# Side-chain swaps in a minibinder against a DUF4268 protein

The surface this binder covered, on a bacterial DUF4268 domain-containing protein, combined a tryptophan-rich loop with neighbouring strands bearing hydrophobic and charged side chains. Every structure and every effect on binding described here was computed, not measured.

Target sequence: MPGQGPARGPGMKASAFLEAVRGHLPALMPEGLRDFRWRQAPSLLQVYYWYPAVHYELWLQRRHGLVELGLHFEGEREHNYRWASLLAGEMPRVLAELGRPAELEEWTGWWTRLHYTLPLSALDEGFARECARHLAHLVAVLQPLLDELRAVHGVPESRSTGPPRVRRHRPAARA

Starting binder, 67 residues: MLSEEGKKKIEALRRYLESRPSVASVRVEGDSLVVTRRDGEYEPEVPYSEAAKASDEQLEHIKAMVD

Predicted structure:
Amino acid sequence: MPGQGPARGPGMKASAFLEAVRGHLPALMPEGLRDFRWRQAPSLLQVYYWYPAVHYELWLQRRHGLVELGLHFEGEREHNYRWASLLAGEMPRVLAELGRPAELEEWTGWWTRLHYTLPLSALDEGFARECARHLAHLVAVLQPLLDELRAVHGVPESRSTGPPRVRRHRPAARA
Amino acid sequence: MLSEEGKKKIEALRRYLESRPSVASVRVEGDSLVVTRRDGEYEPEVPYSEAAKASDEQLEHIKAMVD
């Protein structure tokens, strides 16, 4: 259980809960990482800085009573395994900085992820803040490391990144 | 190569994805399904051979991306 006693509100629908989590993130993100981009589906929230195929995710697994938090690589197989390999070499540092167990693994035959789970609690404001703290902590630990590794190793952008990266706008910032 | 069971699983997945209100289109590119959401974001590719072997949990995650 988290060590803080946050105020708890009434339960909310999953989509409203995910919006609440997202709403807490700017205050929790490291300076310089507060202009994140995001996507949301009915049971998951994704946060990213480069392109959607590399994102931090909160996934409500309500049928299993779990919430997954992690960094996902969901591009083509070669891209995803390259990143998993690079992160594998950094795992002692990553685990020490996260301060909790997490697993780096193949998730499918083409996706890889670094993740852990929490027990699913009531979908209220207190739990939304808790999940936002977890996401922001993952970003704080991992995003500087990802930036460093990409620069050092020259890792190309995934072919399956979404719309072309034309630097005319950021949907969340300028829409 | 895909078994008959795998082909049926892929067709069922394609029909599910095409049925979602959030999905603008699903198309085949090479050996993958490519899903386009109505909100204008390009979704990751879903390779046929891997989708045919996907566990129930992996399939639920793929489906959650469009729901």

At the outset, binder V46, P47 and E50 gathered around target W110. On the binder's third helix, Q58 hydrogen-bonded to the backbone of target W107, I62 rested on target W111, and H61 lay among target L44, W59, W107 and W111. Binder E41, in a loop, touched target R39. Swaps always refer to the binder, and each mutant was compared with its parent, the best design up to that point.

1. H61L, in the third helix, produced weaker predicted binding. The histidine had nestled among the target's tryptophans, whereas the leucine mutant could not be placed reliably on the target. Leucine is hydrophobic but has neither a flat ring nor hydrogen-bonding nitrogens, and this site may need one or both. H61 stayed.

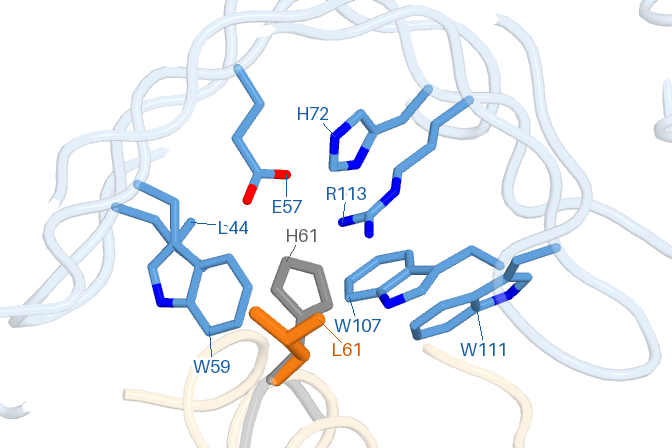
H61L overlaid on the parent's pose, with the old side chain gray, the new one orange and target residues, including W59, W107 and W111, blue. These views use one predicted model apiece and draw its polar contacts as dashes; the text follows the consensus of the predictions, so the two can differ.

2. Swapped into the parent, V46L/M65H boosted modelled binding. On the third strand, the longer leucine kept valine's contact with target W110. In the third helix, methionine had only grazed the target, but histidine settled against target L44, as did binder A64. A better-seated helix end could explain the gain, although neither swap was tested alone. This mutant became the parent.

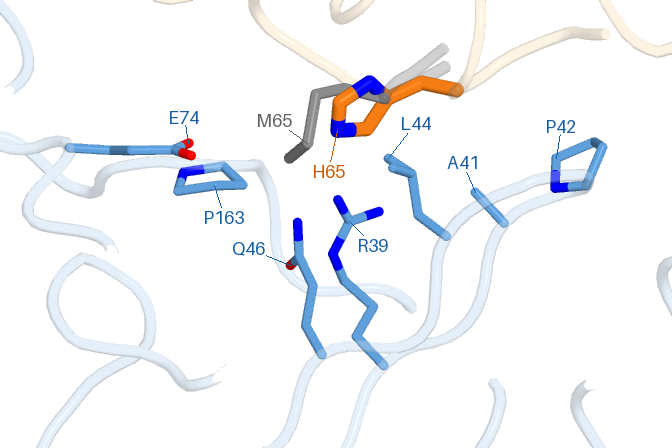
M65H with target R39, L44, Q46 and E74.

3. Against the parent, Y42H/P47S was predicted to make a poorer binder. Loop residue Y42 had lacked a lasting contact, while its replacement hydrogen-bonded to target R39. Serine, like proline, touched target W110 from the third strand, and the binder shifted position. Losing proline's rigidity may have outweighed the new bond, but the contacts did not settle the cause. Both swaps were dropped.

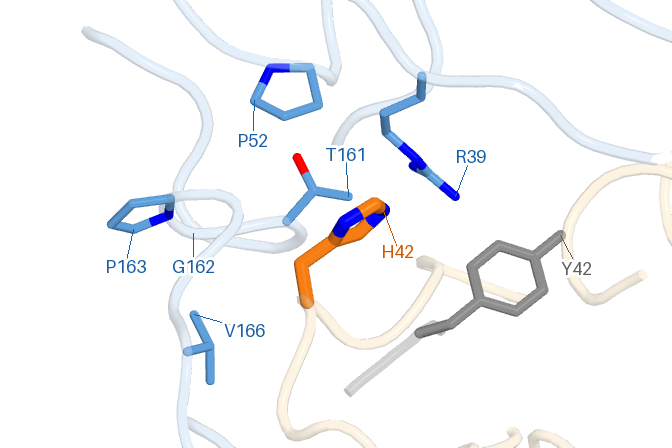
Y42H near target R39, P52 and T161, with the parent overlaid on the new pose.

4. After E45D/S55G, the expected affinity was about the same. On the third strand, aspartate turned a glancing contact with target W111 into packing and a hydrogen bond, while the loop glycine gave up serine's faint touch on target T108. The binder moved, bringing its A64 against target W59. The added contacts brought no clear net benefit, and the parent was kept.

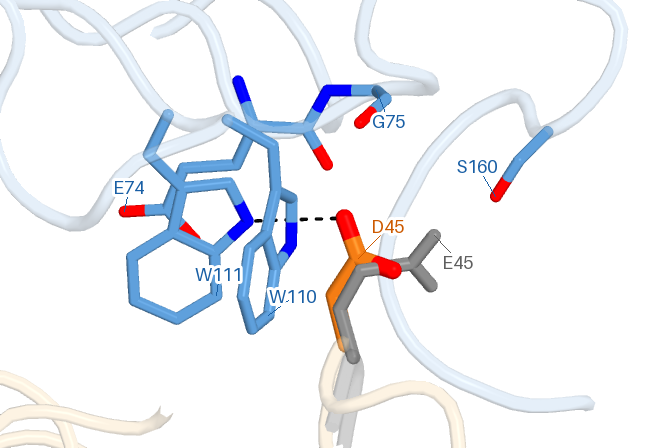
E45D with target E74, W110 and W111.

5. Following D39S/Y42E, the binder was predicted to hold the target more weakly. Both loop positions had been peripheral: D39 merely brushed target R168, and Y42 had no steady partner. The mutant had no dependable bound arrangement, and those sparse earlier contacts did not explain why. It was set aside.

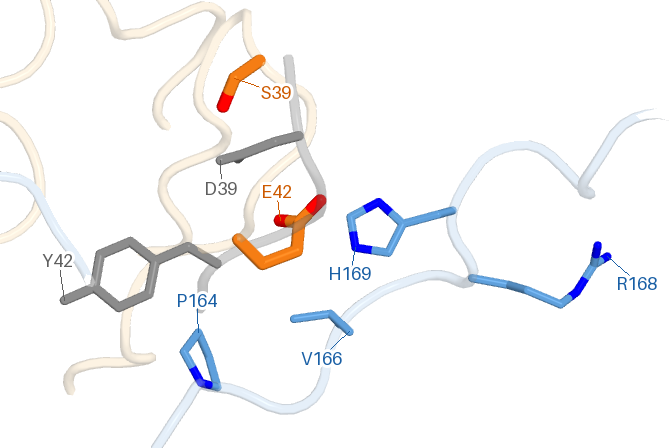
D39S/Y42E with target P164, V166, R168 and H169.

6. The computed effect of E45D/A64E on affinity was detrimental. Binder E45 had only skimmed the surface, but A64, in the third helix, had sat against target L44. The mutant's placement was uncertain. Since E45D had been tolerated in mutant 4, suspicion fell on A64E, which put a larger, charged group at a hydrophobic contact. Neither swap was retained.

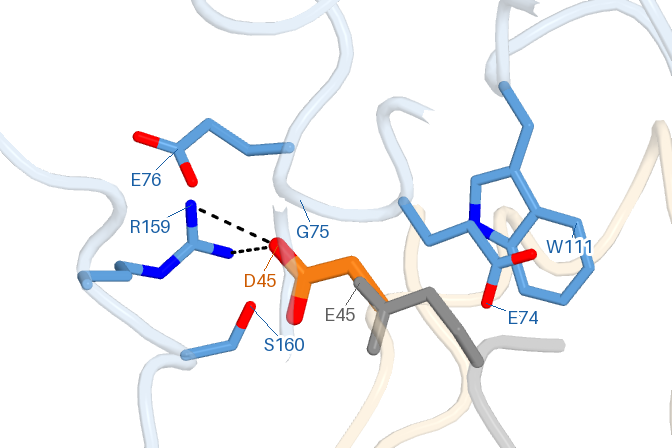
E45D with target E74, E76, W111 and R159.

7. What E45Q/L46K produced was weaker predicted binding. On the third strand, L46 had leaned on target W110, beside the loosely engaged binder E45. No trustworthy complex emerged for the mutant. Lysine's charge may have suited the tryptophan contact less than leucine's branched hydrocarbon, though the glutamine could also have contributed. The parent stood.

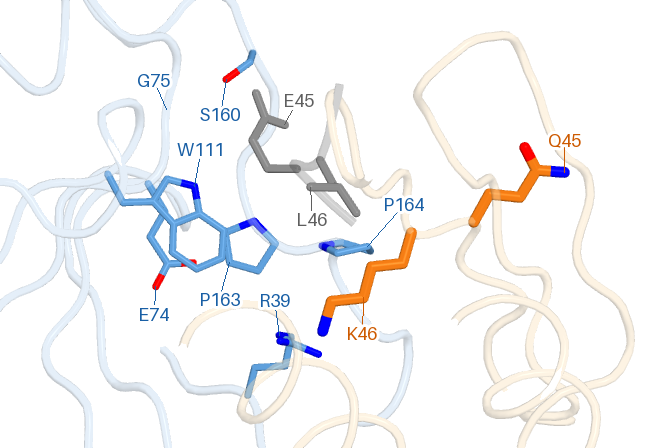
E45Q/L46K overlaid on the parent's pose, with target R39, E74 and W111.

8. Introduced into the parent, E50K/H61R severely impaired modelled binding. E50, in the second helix, had touched target W110, while H61 had hydrogen-bonded to target E57 and lain against target W59 and W107. The mutant could not be positioned with confidence. Arginine can pair with glutamate, but its length may have fitted poorly where a compact ring had sat. That reading agreed with mutant 1, although the charge reversal at binder position 50 might share the blame. Both swaps were discarded.

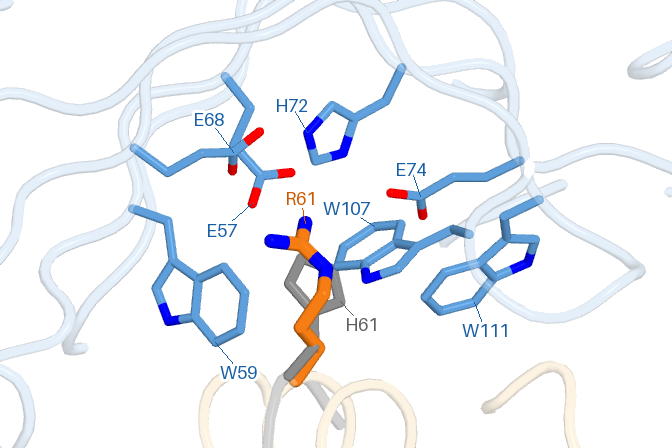
H61R overlaid on the parent's pose, among target E57, W59, W107 and W111.

9. Relative to the parent, E43I/E50T was predicted to leave binding about unchanged. Threonine preserved glutamate's contact with target W110, suggesting that this packing did not require a negative charge. In the loop, isoleucine lost a marginal contact with target G162, which binder Y42 picked up as the pose shifted. The parent was retained.

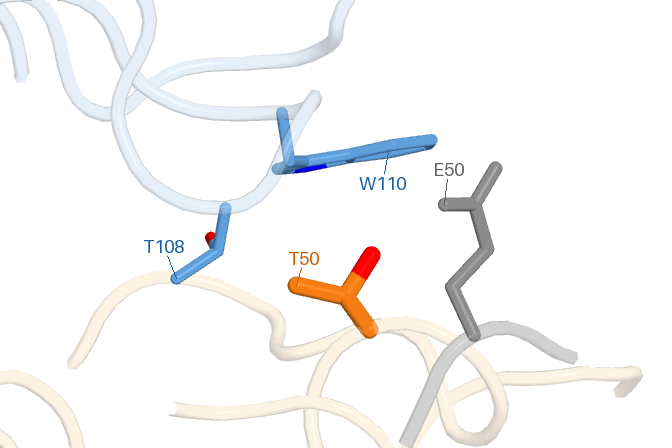
E50T beside target T108 and W110, with the parent overlaid on the new pose.

10. After E41V/E57L, the computed affinity was higher. Binder E41 had no stable contact in this parent, but valine rested on target R39, joined by binder Y42. In the third helix, leucine surrendered glutamate's salt bridge to target R113, kept target W59 and W107, and reached target H64. Binder H61 gained a hydrogen bond to target W107 while losing its packing on target E57. Nonpolar cover for the tryptophans and the arginine's stem plausibly repaid the lost ion pair. Both swaps were carried forward.

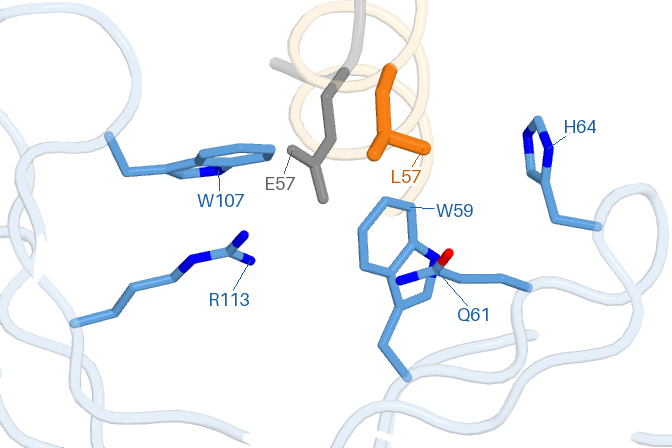
E57L with target W59, H64, W107 and R113.

11. Following E43N/E60D, the binder was expected to bind more strongly. Loop position 43 remained barely engaged. In the third helix, the shorter aspartate kept the salt bridge to target R63 but let go of target W59 and H64, and binder L57 also left that histidine. Meanwhile, binder A51 met target W110, and binder Q58 regained its hydrogen bond to the backbone of target W107. The pair may have eased the binder toward the tryptophan loop, and this mutant became the parent.

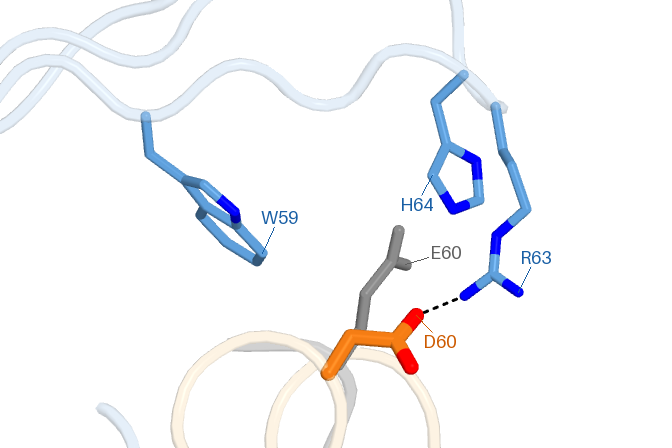
E60D with target W59, R63 and H64.

12. The predicted effect of P47H/Q58M on affinity was strongly detrimental. Histidine still met target W110, as proline had. Methionine stayed against target W107 but lost glutamine's hydrogen bond to its backbone, along with the contact to target T108. The binder shifted, pulling its V41 off target R39 and its L46 and E50 off target W110. The glutamine's amide, the proline's rigid ring or both had probably kept the interface aligned. The swaps were rejected.

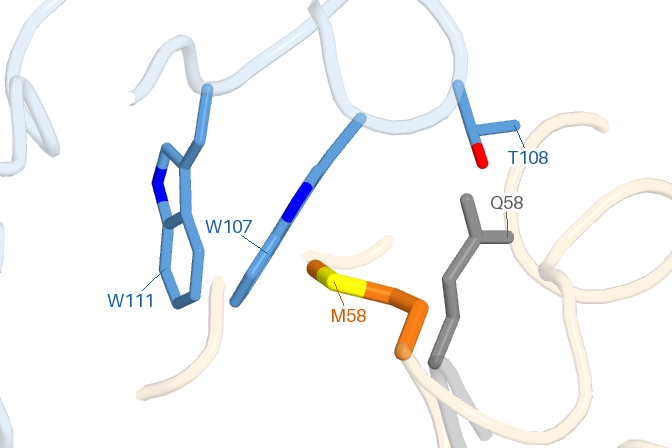
Q58M with target W107, T108 and W111.

13. R37M/E50I produced far weaker computed binding. R37, on the binder's second strand, had been close to the like-charged target R39, and binder E50 had lain against target G109 and W110. Despite removing a possible repulsion, the mutant yielded no credible pose. Position 50 may prefer a polar group, given that threonine was tolerated, but losing the arginine could equally have mattered. The parent remained.

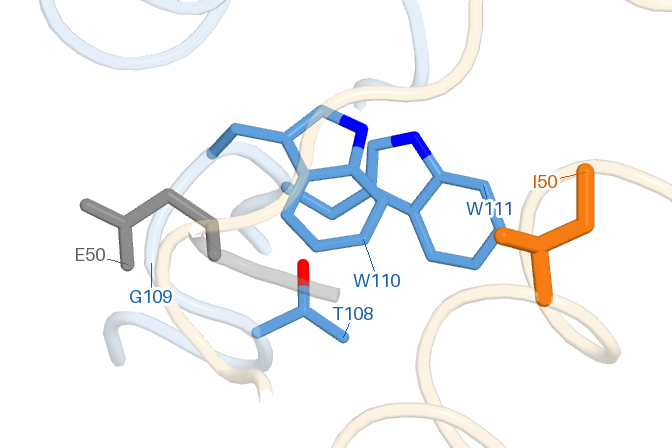
E50I overlaid on the parent's pose, beside target T108, G109, W110 and W111.

14. Placed in the parent, P47M/H65Q greatly impaired predicted binding. By now binder H65 lay against target L44, E74 and W111, with hydrogen bonds to target Q46 and E74 and a backbone one to target R39. Binder P47 had rested on target W110. The mutant's binding mode was unresolved. Glutamine can hydrogen-bond but lacks histidine's aromatic face, and exchanging rings for flexible chains may have loosened either site. Neither swap was kept.

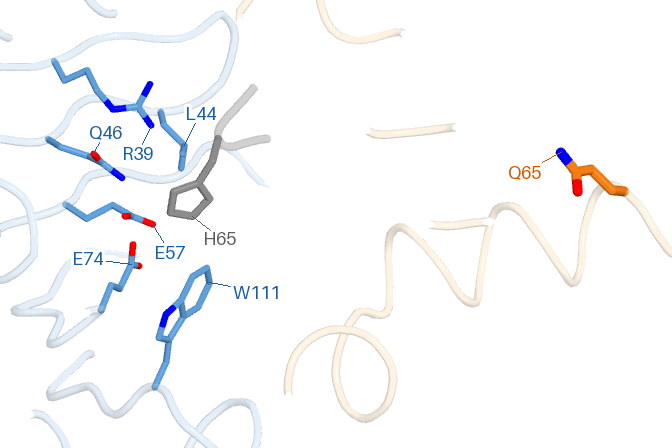
H65Q overlaid on the parent's pose, among target L44, Q46, E74 and W111.

15. Against the parent, P44L was predicted to make a better binder. This third-strand proline had no persistent contact, and leucine only brushed target W111. Binder A51 lost target W110, and binder H65 lost its hydrogen bond to target Q46. The contacts did not explain the gain, though replacing proline may have relaxed the strand's backbone. The swap was kept.

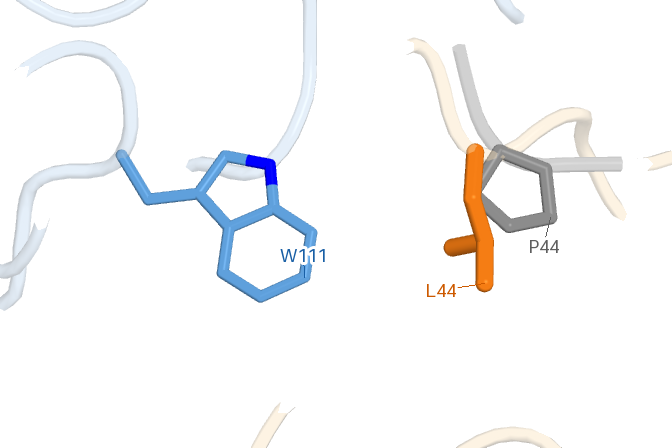
P44L beside target W111.

Mutant 15 was the best design overall. It carried E41V/E43N/P44L/V46L/E57L/E60D/M65H, had a confidently modelled interface and was predicted to bind far better than the starting binder.

Final sequence: MLSEEGKKKIEALRRYLESRPSVASVRVEGDSLVVTRRDGVYNLELPYSEAAKASDLQLDHIKAHVD

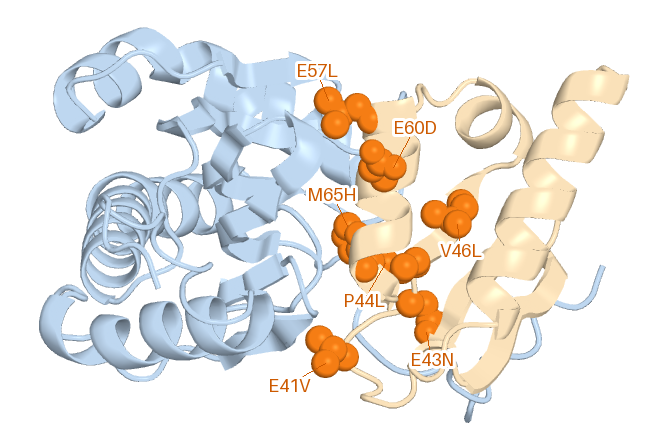
The whole final complex, with the target pale blue, the binder pale orange and side chains that differ from the start as orange spheres.

The predictions favored a third helix that combined packing with well-placed polar groups. Binder H61 lay among target W59, W107 and W111 and hydrogen-bonded to target E57 and W107, while binder H65 covered target L44 and bonded to target E74. Around these histidines, the favored binder had an amide at 58 for the backbone of target W107, a short acid at 60 for target R63, hydrophobic L57 and I62 against the tryptophans, and a small residue at 64.

Elsewhere, the models favored binder L46, P47 and glutamate or threonine at 50 around target W110, valine at 41 against target R39, and leucine over proline at binder position 44. They argued most directly against leucine at 61. With less certainty, because those swaps came in pairs, they also disfavored charge at binder positions 46 and 64, lysine or isoleucine at 50, arginine at 61, and replacing P47, Q58 or H65.